The target is a DUF4224 domain-containing protein from Alteromonadaceae.

Target sequence: MFISRDELQELTGYKKKSLQVQQLQDFGIPFEVNRLGAPIVLRSSVEDALSISKSPKRRTHSINLKSLHEAKAR

Starting antibody Fv: VH: EVQLVQSGAEVKKPGESLKISCKGSGYTWTRYQIGWVRQMPGKGLEWMGMILMLLLNTYYSEKFKVQVTISADKSISTAYLQWSSLKASDTAMYYCARYDTKGVPAFAYWGQGTLVTVSS VL: DIVMTQTPLSLSVTPGQPASISCRSSQSLVRSDGDNLLHWYLQKPGQSPQLLIYEASNRASGVPDRFSGSGSGTDFTLKISRVEAEDVGVYYCMQTLKGPVTFGQGTKVEIK

A model of the two together, with the target as the first chain:
């Protein structure tokens, strides 16, 4: 399941989608970006990133500067 | 400054219930885990379990999974450790500690401890 | 569960002399990024545990430089270059690589 909008705001500290994406990148939390530029994050990805004995931080390969720029244009 | 303040010492009888607390301050608490550690008199440290404050997910040591309940109230930055029916063998010091995977990936901040004494 | 074994379990040290504590784990504590998730704590008499060393070799804030940690994989060492009276207490190693979190048995350090 995906984390809620409120949980995403708590996790990242931001309401703004582009800042949320940046924060997820900084935390090394995997995410996808929908057509509206909003990050979509699995609950299990957050648990893995924040729990003890997680995998090493990966730079998310789903980060797309084009998608981020498109989100800002909206 | 980061502080974890635990509820005061408890003297209880076998069969009674108990809920002790750990209140955090001085930090944005939602990205951290609060762990509970038991220390029986004269003994070492034992990890009981943790709660991820953001999602309220709990993780237990198998030894403690059926003996205690870990919970939290996000609105007051407080984690809890709870017994439904205490035993004399629950007599111990109980610590809470904060774990921050993205900072120092260890328990860097500890509460002062709550002494629980269970005797007839 | 990852078993953590400390040696010695008790240590009497003359003030100003070095001390060394070993911690061995039943499994490698190396995370896939190369970090060793092994940490050292001191519990002074009547106090909560305090973090000394994290990730095998990093001193926590405010910890004197006479404390150092080393090792990798399954074999780790905490060294105190010159033991002082304030260093008495019980030292624990702890791993956070894999749940459940586990501690060593503790090493009691006393001054002779």

Every structure and outcome here is a computed prediction, and none has been confirmed by experiment.

## Variant 1: H:Q33

We begin with Q to Y at position H:33, in CDR-H1. (H: and L: mark the binder's heavy and light chains, each numbered sequentially; target residues have no prefix.) The glutamine hydrogen-bonds to the backbone of L50.

The calculation strongly favors this mutation, and it becomes our working design. Tyrosine keeps the bond and also rests against L50 and I52, a combination that probably explains the gain. The pose shifts too: H:T30 gains a hydrogen bond to E10 and L:R31 bonds to S53 and S55, while H:N57 and H:T101 lose theirs to E47 and L50, respectively.

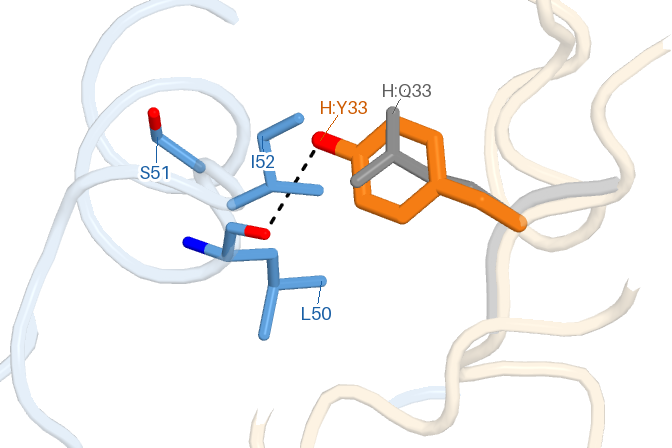
Q to Y at position H:33, with the old binder overlaid on the new pose, the old side chain gray, the new one orange, and target residues L50, S51 and I52 blue. The close-ups each come from a single predicted structure, whose polar contacts are dashed; the text follows the consensus of the predictions, so the two can differ.

## Variant 2: L:L97

Next comes L to K at position L:97, in CDR-L3, where leucine only grazes S53. The score is essentially unmoved, so we keep leucine. Lysine brushes S53 just as lightly, suggesting a peripheral position.

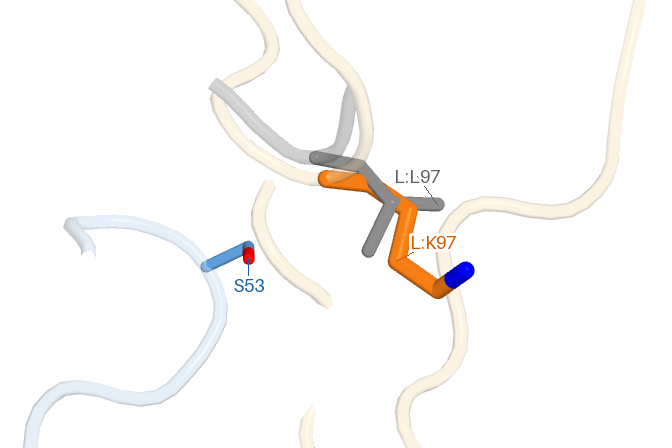
L to K at position L:97, beside S53.

## Variant 3: L:R31

Now consider R to N at position L:31, in CDR-L1. Arginine hydrogen-bonds to S55 and the backbones of S53 and K54, and lies against K54 and S55.

This mutation is expected to help, and we carry it forward. Asparagine gives up K54 but keeps the bonds to S53 and S55. Nearby, L:D33 now meets S55 and bonds to its backbone; elsewhere, H:K102 gains contact with F27 and H:N57 loses its packing against E47. A compact polar side chain may let this target loop settle closer.

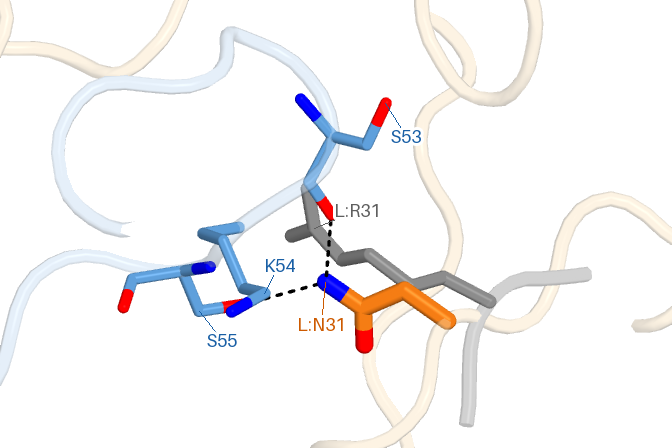
R to N at position L:31, with S53, K54 and S55.

## Variant 4: H:Y27

What about Y to I at position H:27? This CDR-H1 tyrosine has no stable target contact. The calculation shows no real preference, and tyrosine stays. Isoleucine is equally unengaged, and a new backbone hydrogen bond between L:T96 and S53 brings no evident benefit.

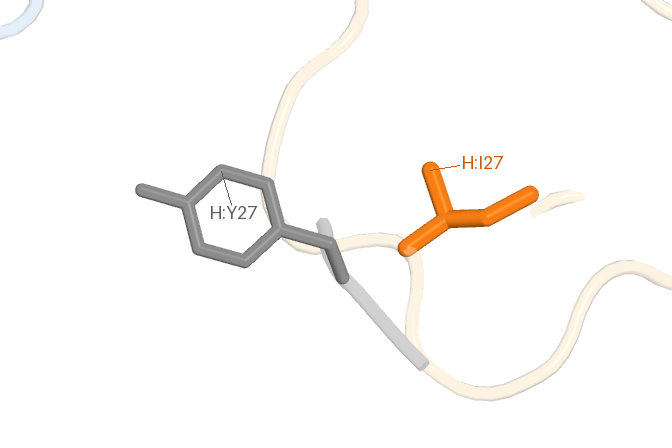
Y to I at position H:27, with the old binder overlaid on the new pose and no target residue near enough to draw.

## Variant 5: H:Y99

In CDR-H3 we have Y to F at position H:99, where tyrosine sits against I52. The two are about level by the score, so the working design stands. Phenylalanine keeps that contact, suggesting that the hydroxyl is dispensable.

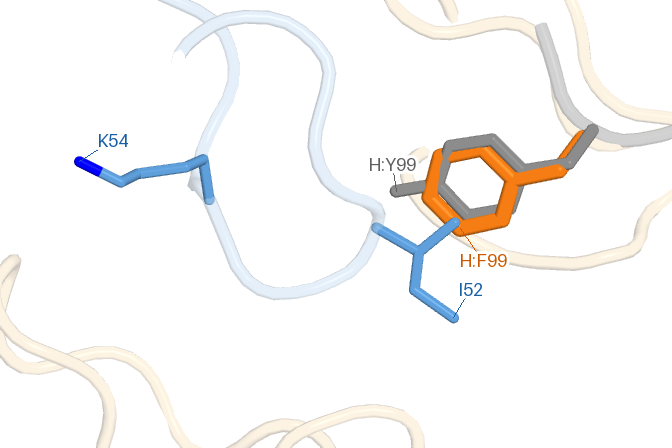
Y to F at position H:99, with I52 and K54.

## Variant 6: H:Y33 and H:Y99

Here two mutations arrive together: Y to V at position H:33 and Y to K at position H:99. Both tyrosines touch I52, and H:Y33 also contacts L50 and bonds to its backbone.

The pair is strongly disfavored by the calculation and is dropped. No reliable pose emerges. Removing both rings from around a hydrophobic residue is plausibly costly, but we cannot divide the blame.

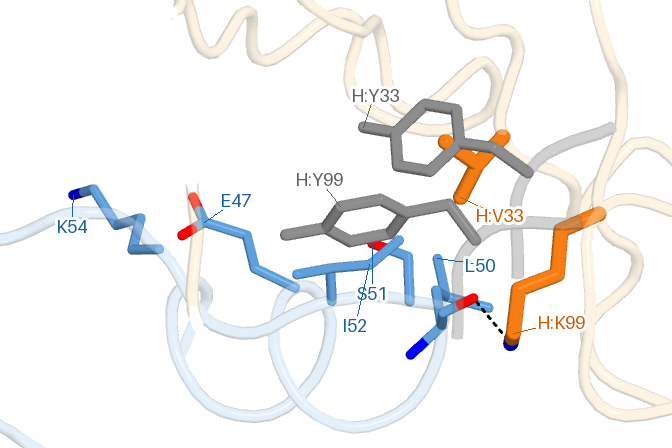
Y to V at position H:33 and Y to K at position H:99, around L50, S51 and I52.

## Variant 7: H:L54

Turn to CDR-H2 and L to N at position H:54. Leucine nestles against the helical residues E7, E10 and L11.

This is expected to hurt badly, so leucine remains. The binder can no longer be placed with confidence. A polar amide is probably a poor partner for L11 and the hydrocarbon portions of the glutamates.

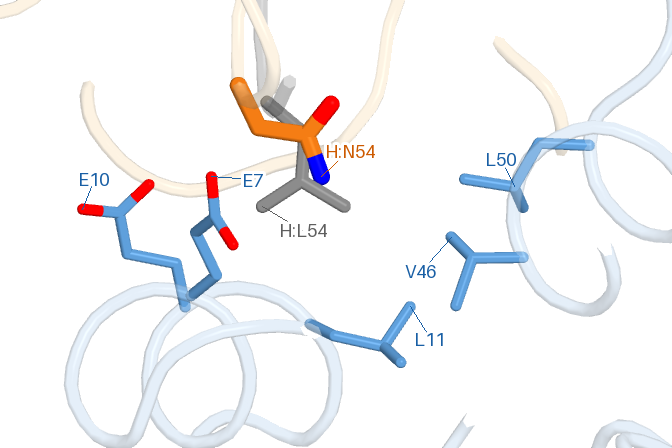
L to N at position H:54, overlaid on the earlier pose near E7, E10 and L11.

## Variant 8: H:T101

Take T to S at position H:101, in CDR-H3, where threonine leans on L50.

The variant is inferior by the score, and we retain threonine. Yet serine still touches L50 and adds a bond to its backbone, while H:N57 regains its bond to E47. The contacts do not explain this loss.

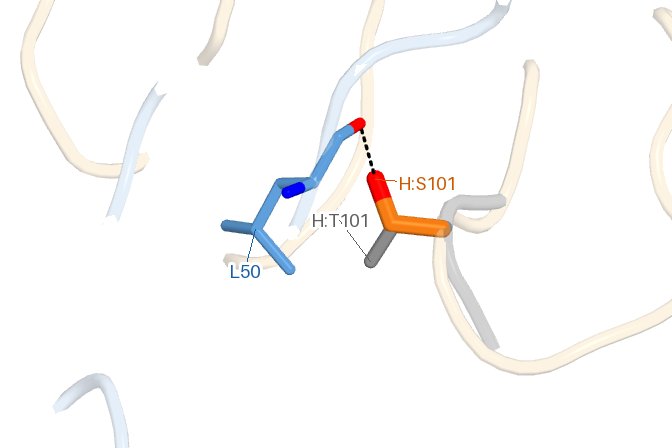
T to S at position H:101, beside L50.

## Variant 9: H:Y33

Now we try Y to L at position H:33, replacing the residue that covers L50 and I52 and bonds to the L50 backbone.

The calculation heavily disfavors it, and tyrosine stays. There is no trustworthy pose to inspect. Hydrophobicity alone seems insufficient here: leucine lacks both the flat ring and the hydrogen-bonding ability that tyrosine shares with glutamine.

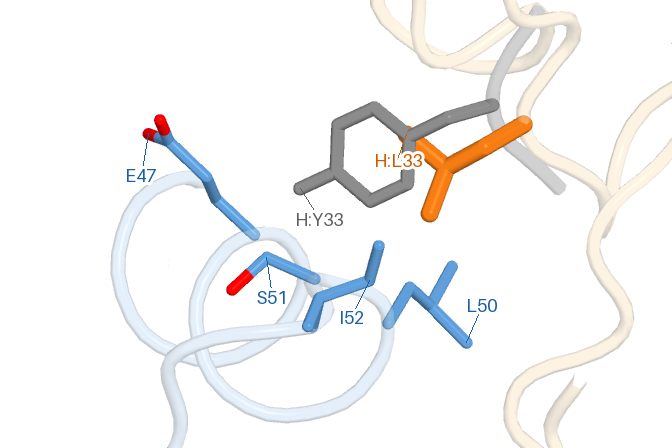
Y to L at position H:33, with E47, L50, S51 and I52.

## Variant 10: H:L55 and L:N31

This variant combines L to H at position H:55 with N to G at position L:31. The CDR-H2 leucine contacts E7, R43 and V46, with a backbone hydrogen bond to R43; the asparagine bonds to S53 and S55.

By the score the result is far inferior, and neither mutation is kept. The pose is uncertain. Histidine may fit the leucine's site poorly, and glycine has no side chain to bond with, but either or both could be responsible.

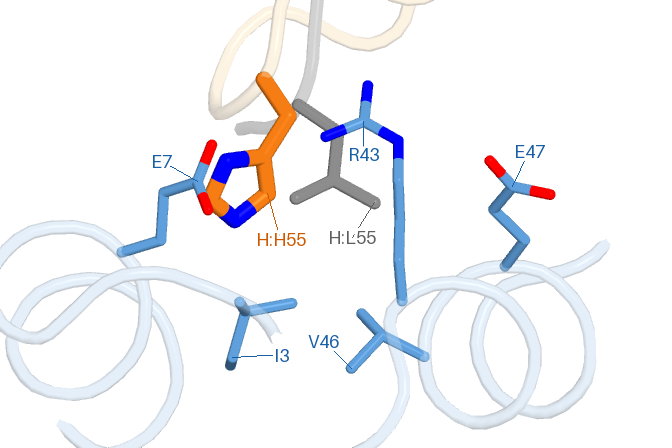
L to H at position H:55, overlaid on the earlier pose near E7, R43 and V46.

## Variant 11: H:Y59

With Y to H at position H:59, we change a CDR-H2 residue that just skims E47. It is expected neither to help nor to hurt, and we leave the working design alone. Histidine makes no lasting contact, so that light touch probably contributes little.

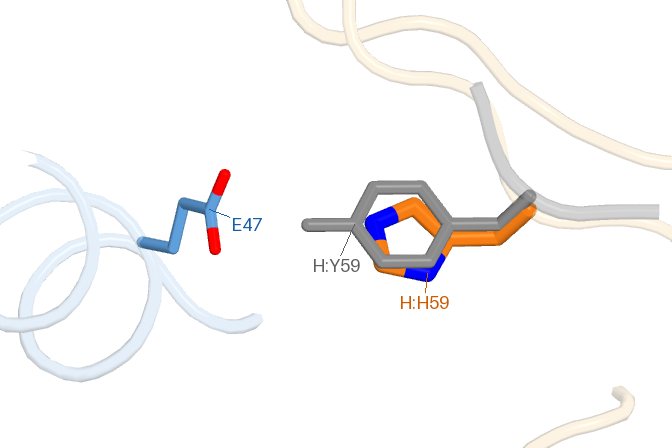
Y to H at position H:59, near E47.

## Variant 12: H:R31 and H:N57

Consider R to L at position H:31 together with N to S at position H:57. The arginine, in CDR-H1, touches L11 and bonds to its backbone. The asparagine, in CDR-H2, hardly reaches R43 and E47.

The pair is favored by the calculation, and both join the working design. Leucine loses the backbone bond but contacts F27 as well as L11, while serine hydrogen-bonds to R43 and E47. Each seems suited to its surroundings, one nonpolar and one charged, though neither can be credited alone.

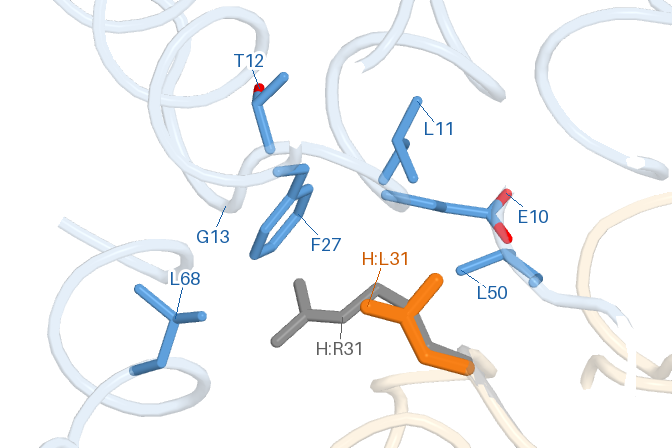
R to L at position H:31, among target residues including L11 and F27.

## Variant 13: H:L54

Next is L to R at position H:54, where leucine lies against E7, E10 and L11.

Arginine is expected to hurt greatly and is set aside. Despite the nearby glutamates, no dependable pose is found. Together with the asparagine result, this suggests that nonpolar fit matters more here than complementary charge.

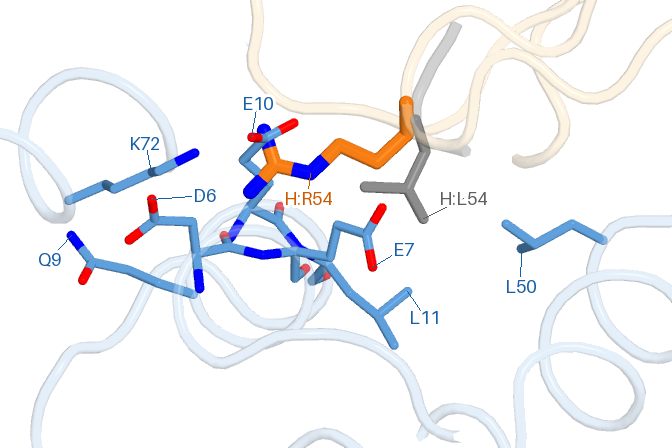
L to R at position H:54, overlaid on the earlier pose near E7, E10 and L11.

## Variant 14: H:Y27

We try Y to R at position H:27, where tyrosine still has no consistent target partner. The calculation is about indifferent, so tyrosine remains. Arginine finds no partner either, which fits a position outside the interface.

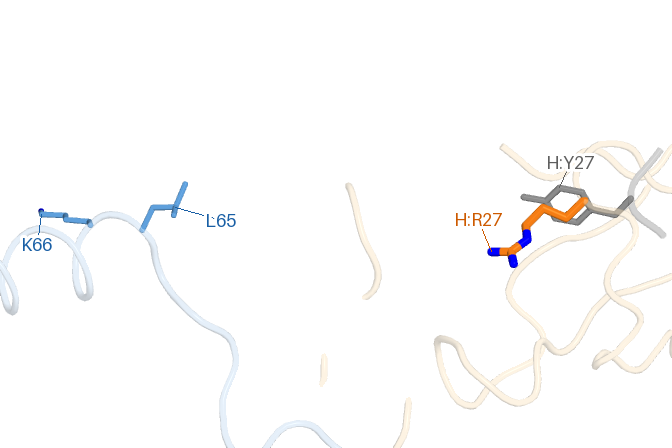
Y to R at position H:27, with L65 and K66.

## Variant 15: H:Y33 and H:Y99

Here Y to T at position H:33 accompanies Y to W at position H:99. Both tyrosines meet I52, and H:Y33 also holds L50 through packing and a hydrogen bond.

This pair is far inferior by the score and is not adopted. Tryptophan still touches I52, but threonine has no stable contact. H:K102 loses F27, and L:N31 and L:D33 lose their bonds to S55. New contacts, H:L52 with E47, H:F107 with I52 and L:D33 with R58, apparently fail to compensate. Losing H:Y33 is a plausible cause, though tryptophan may contribute.

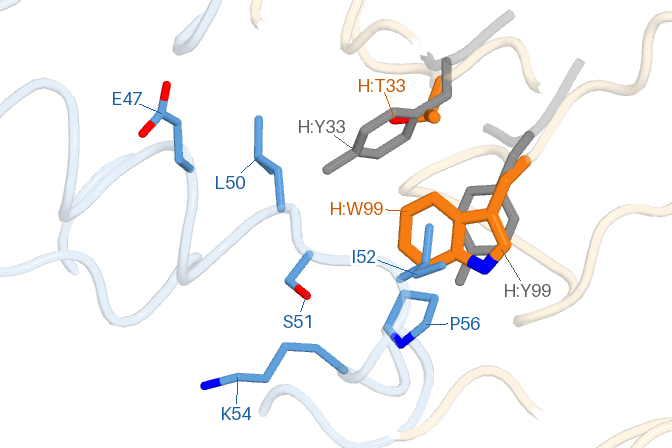
Y to T at position H:33 and Y to W at position H:99, around L50, I52 and K54.

## What this target wants

The best design overall is variant 12, far superior to the start by the score. It carries H:Y33, L:N31, H:L31 and H:S57.

Final sequence: VH: EVQLVQSGAEVKKPGESLKISCKGSGYTWTLYYIGWVRQMPGKGLEWMGMILMLLLSTYYSEKFKVQVTISADKSISTAYLQWSSLKASDTAMYYCARYDTKGVPAFAYWGQGTLVTVSS VL: DIVMTQTPLSLSVTPGQPASISCRSSQSLVNSDGDNLLHWYLQKPGQSPQLLIYEASNRASGVPDRFSGSGSGTDFTLKISRVEAEDVGVYYCMQTLKGPVTFGQGTKVEIK

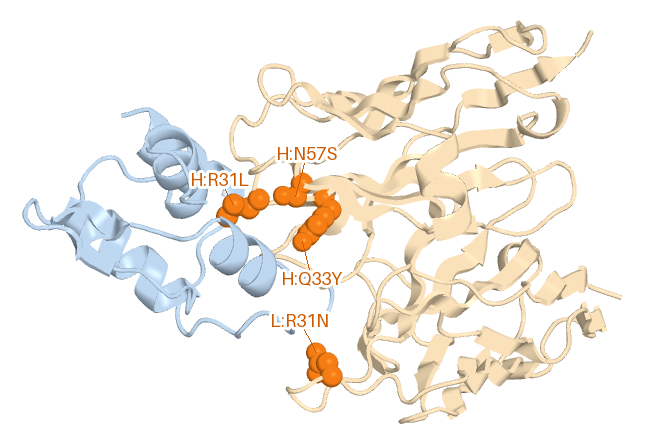
The whole final complex, with the target pale blue, the binder pale orange, and side chains that differ from the start as orange spheres.

The predictions favor tyrosine at H:33, covering L50 and I52 while bonding to the L50 backbone, with either tyrosine or phenylalanine at H:99. Against the helices they favor leucine at H:54, alongside the retained H:L55, and threonine over serine at H:101. Nonpolar H:L31, facing L11 and F27, and small polar H:S57, facing R43 and E47, are favored as a pair. Along the loop from S53 to S55, compact asparagine is preferred to arginine at L:31.

The calculations argue against aliphatic or small residues at H:33 and polar or charged ones at H:54, while the mutations tried at H:27, H:59 and L:97 matter little. And as serine at H:101 shows, extra modelled hydrogen bonds need not mean stronger predicted binding.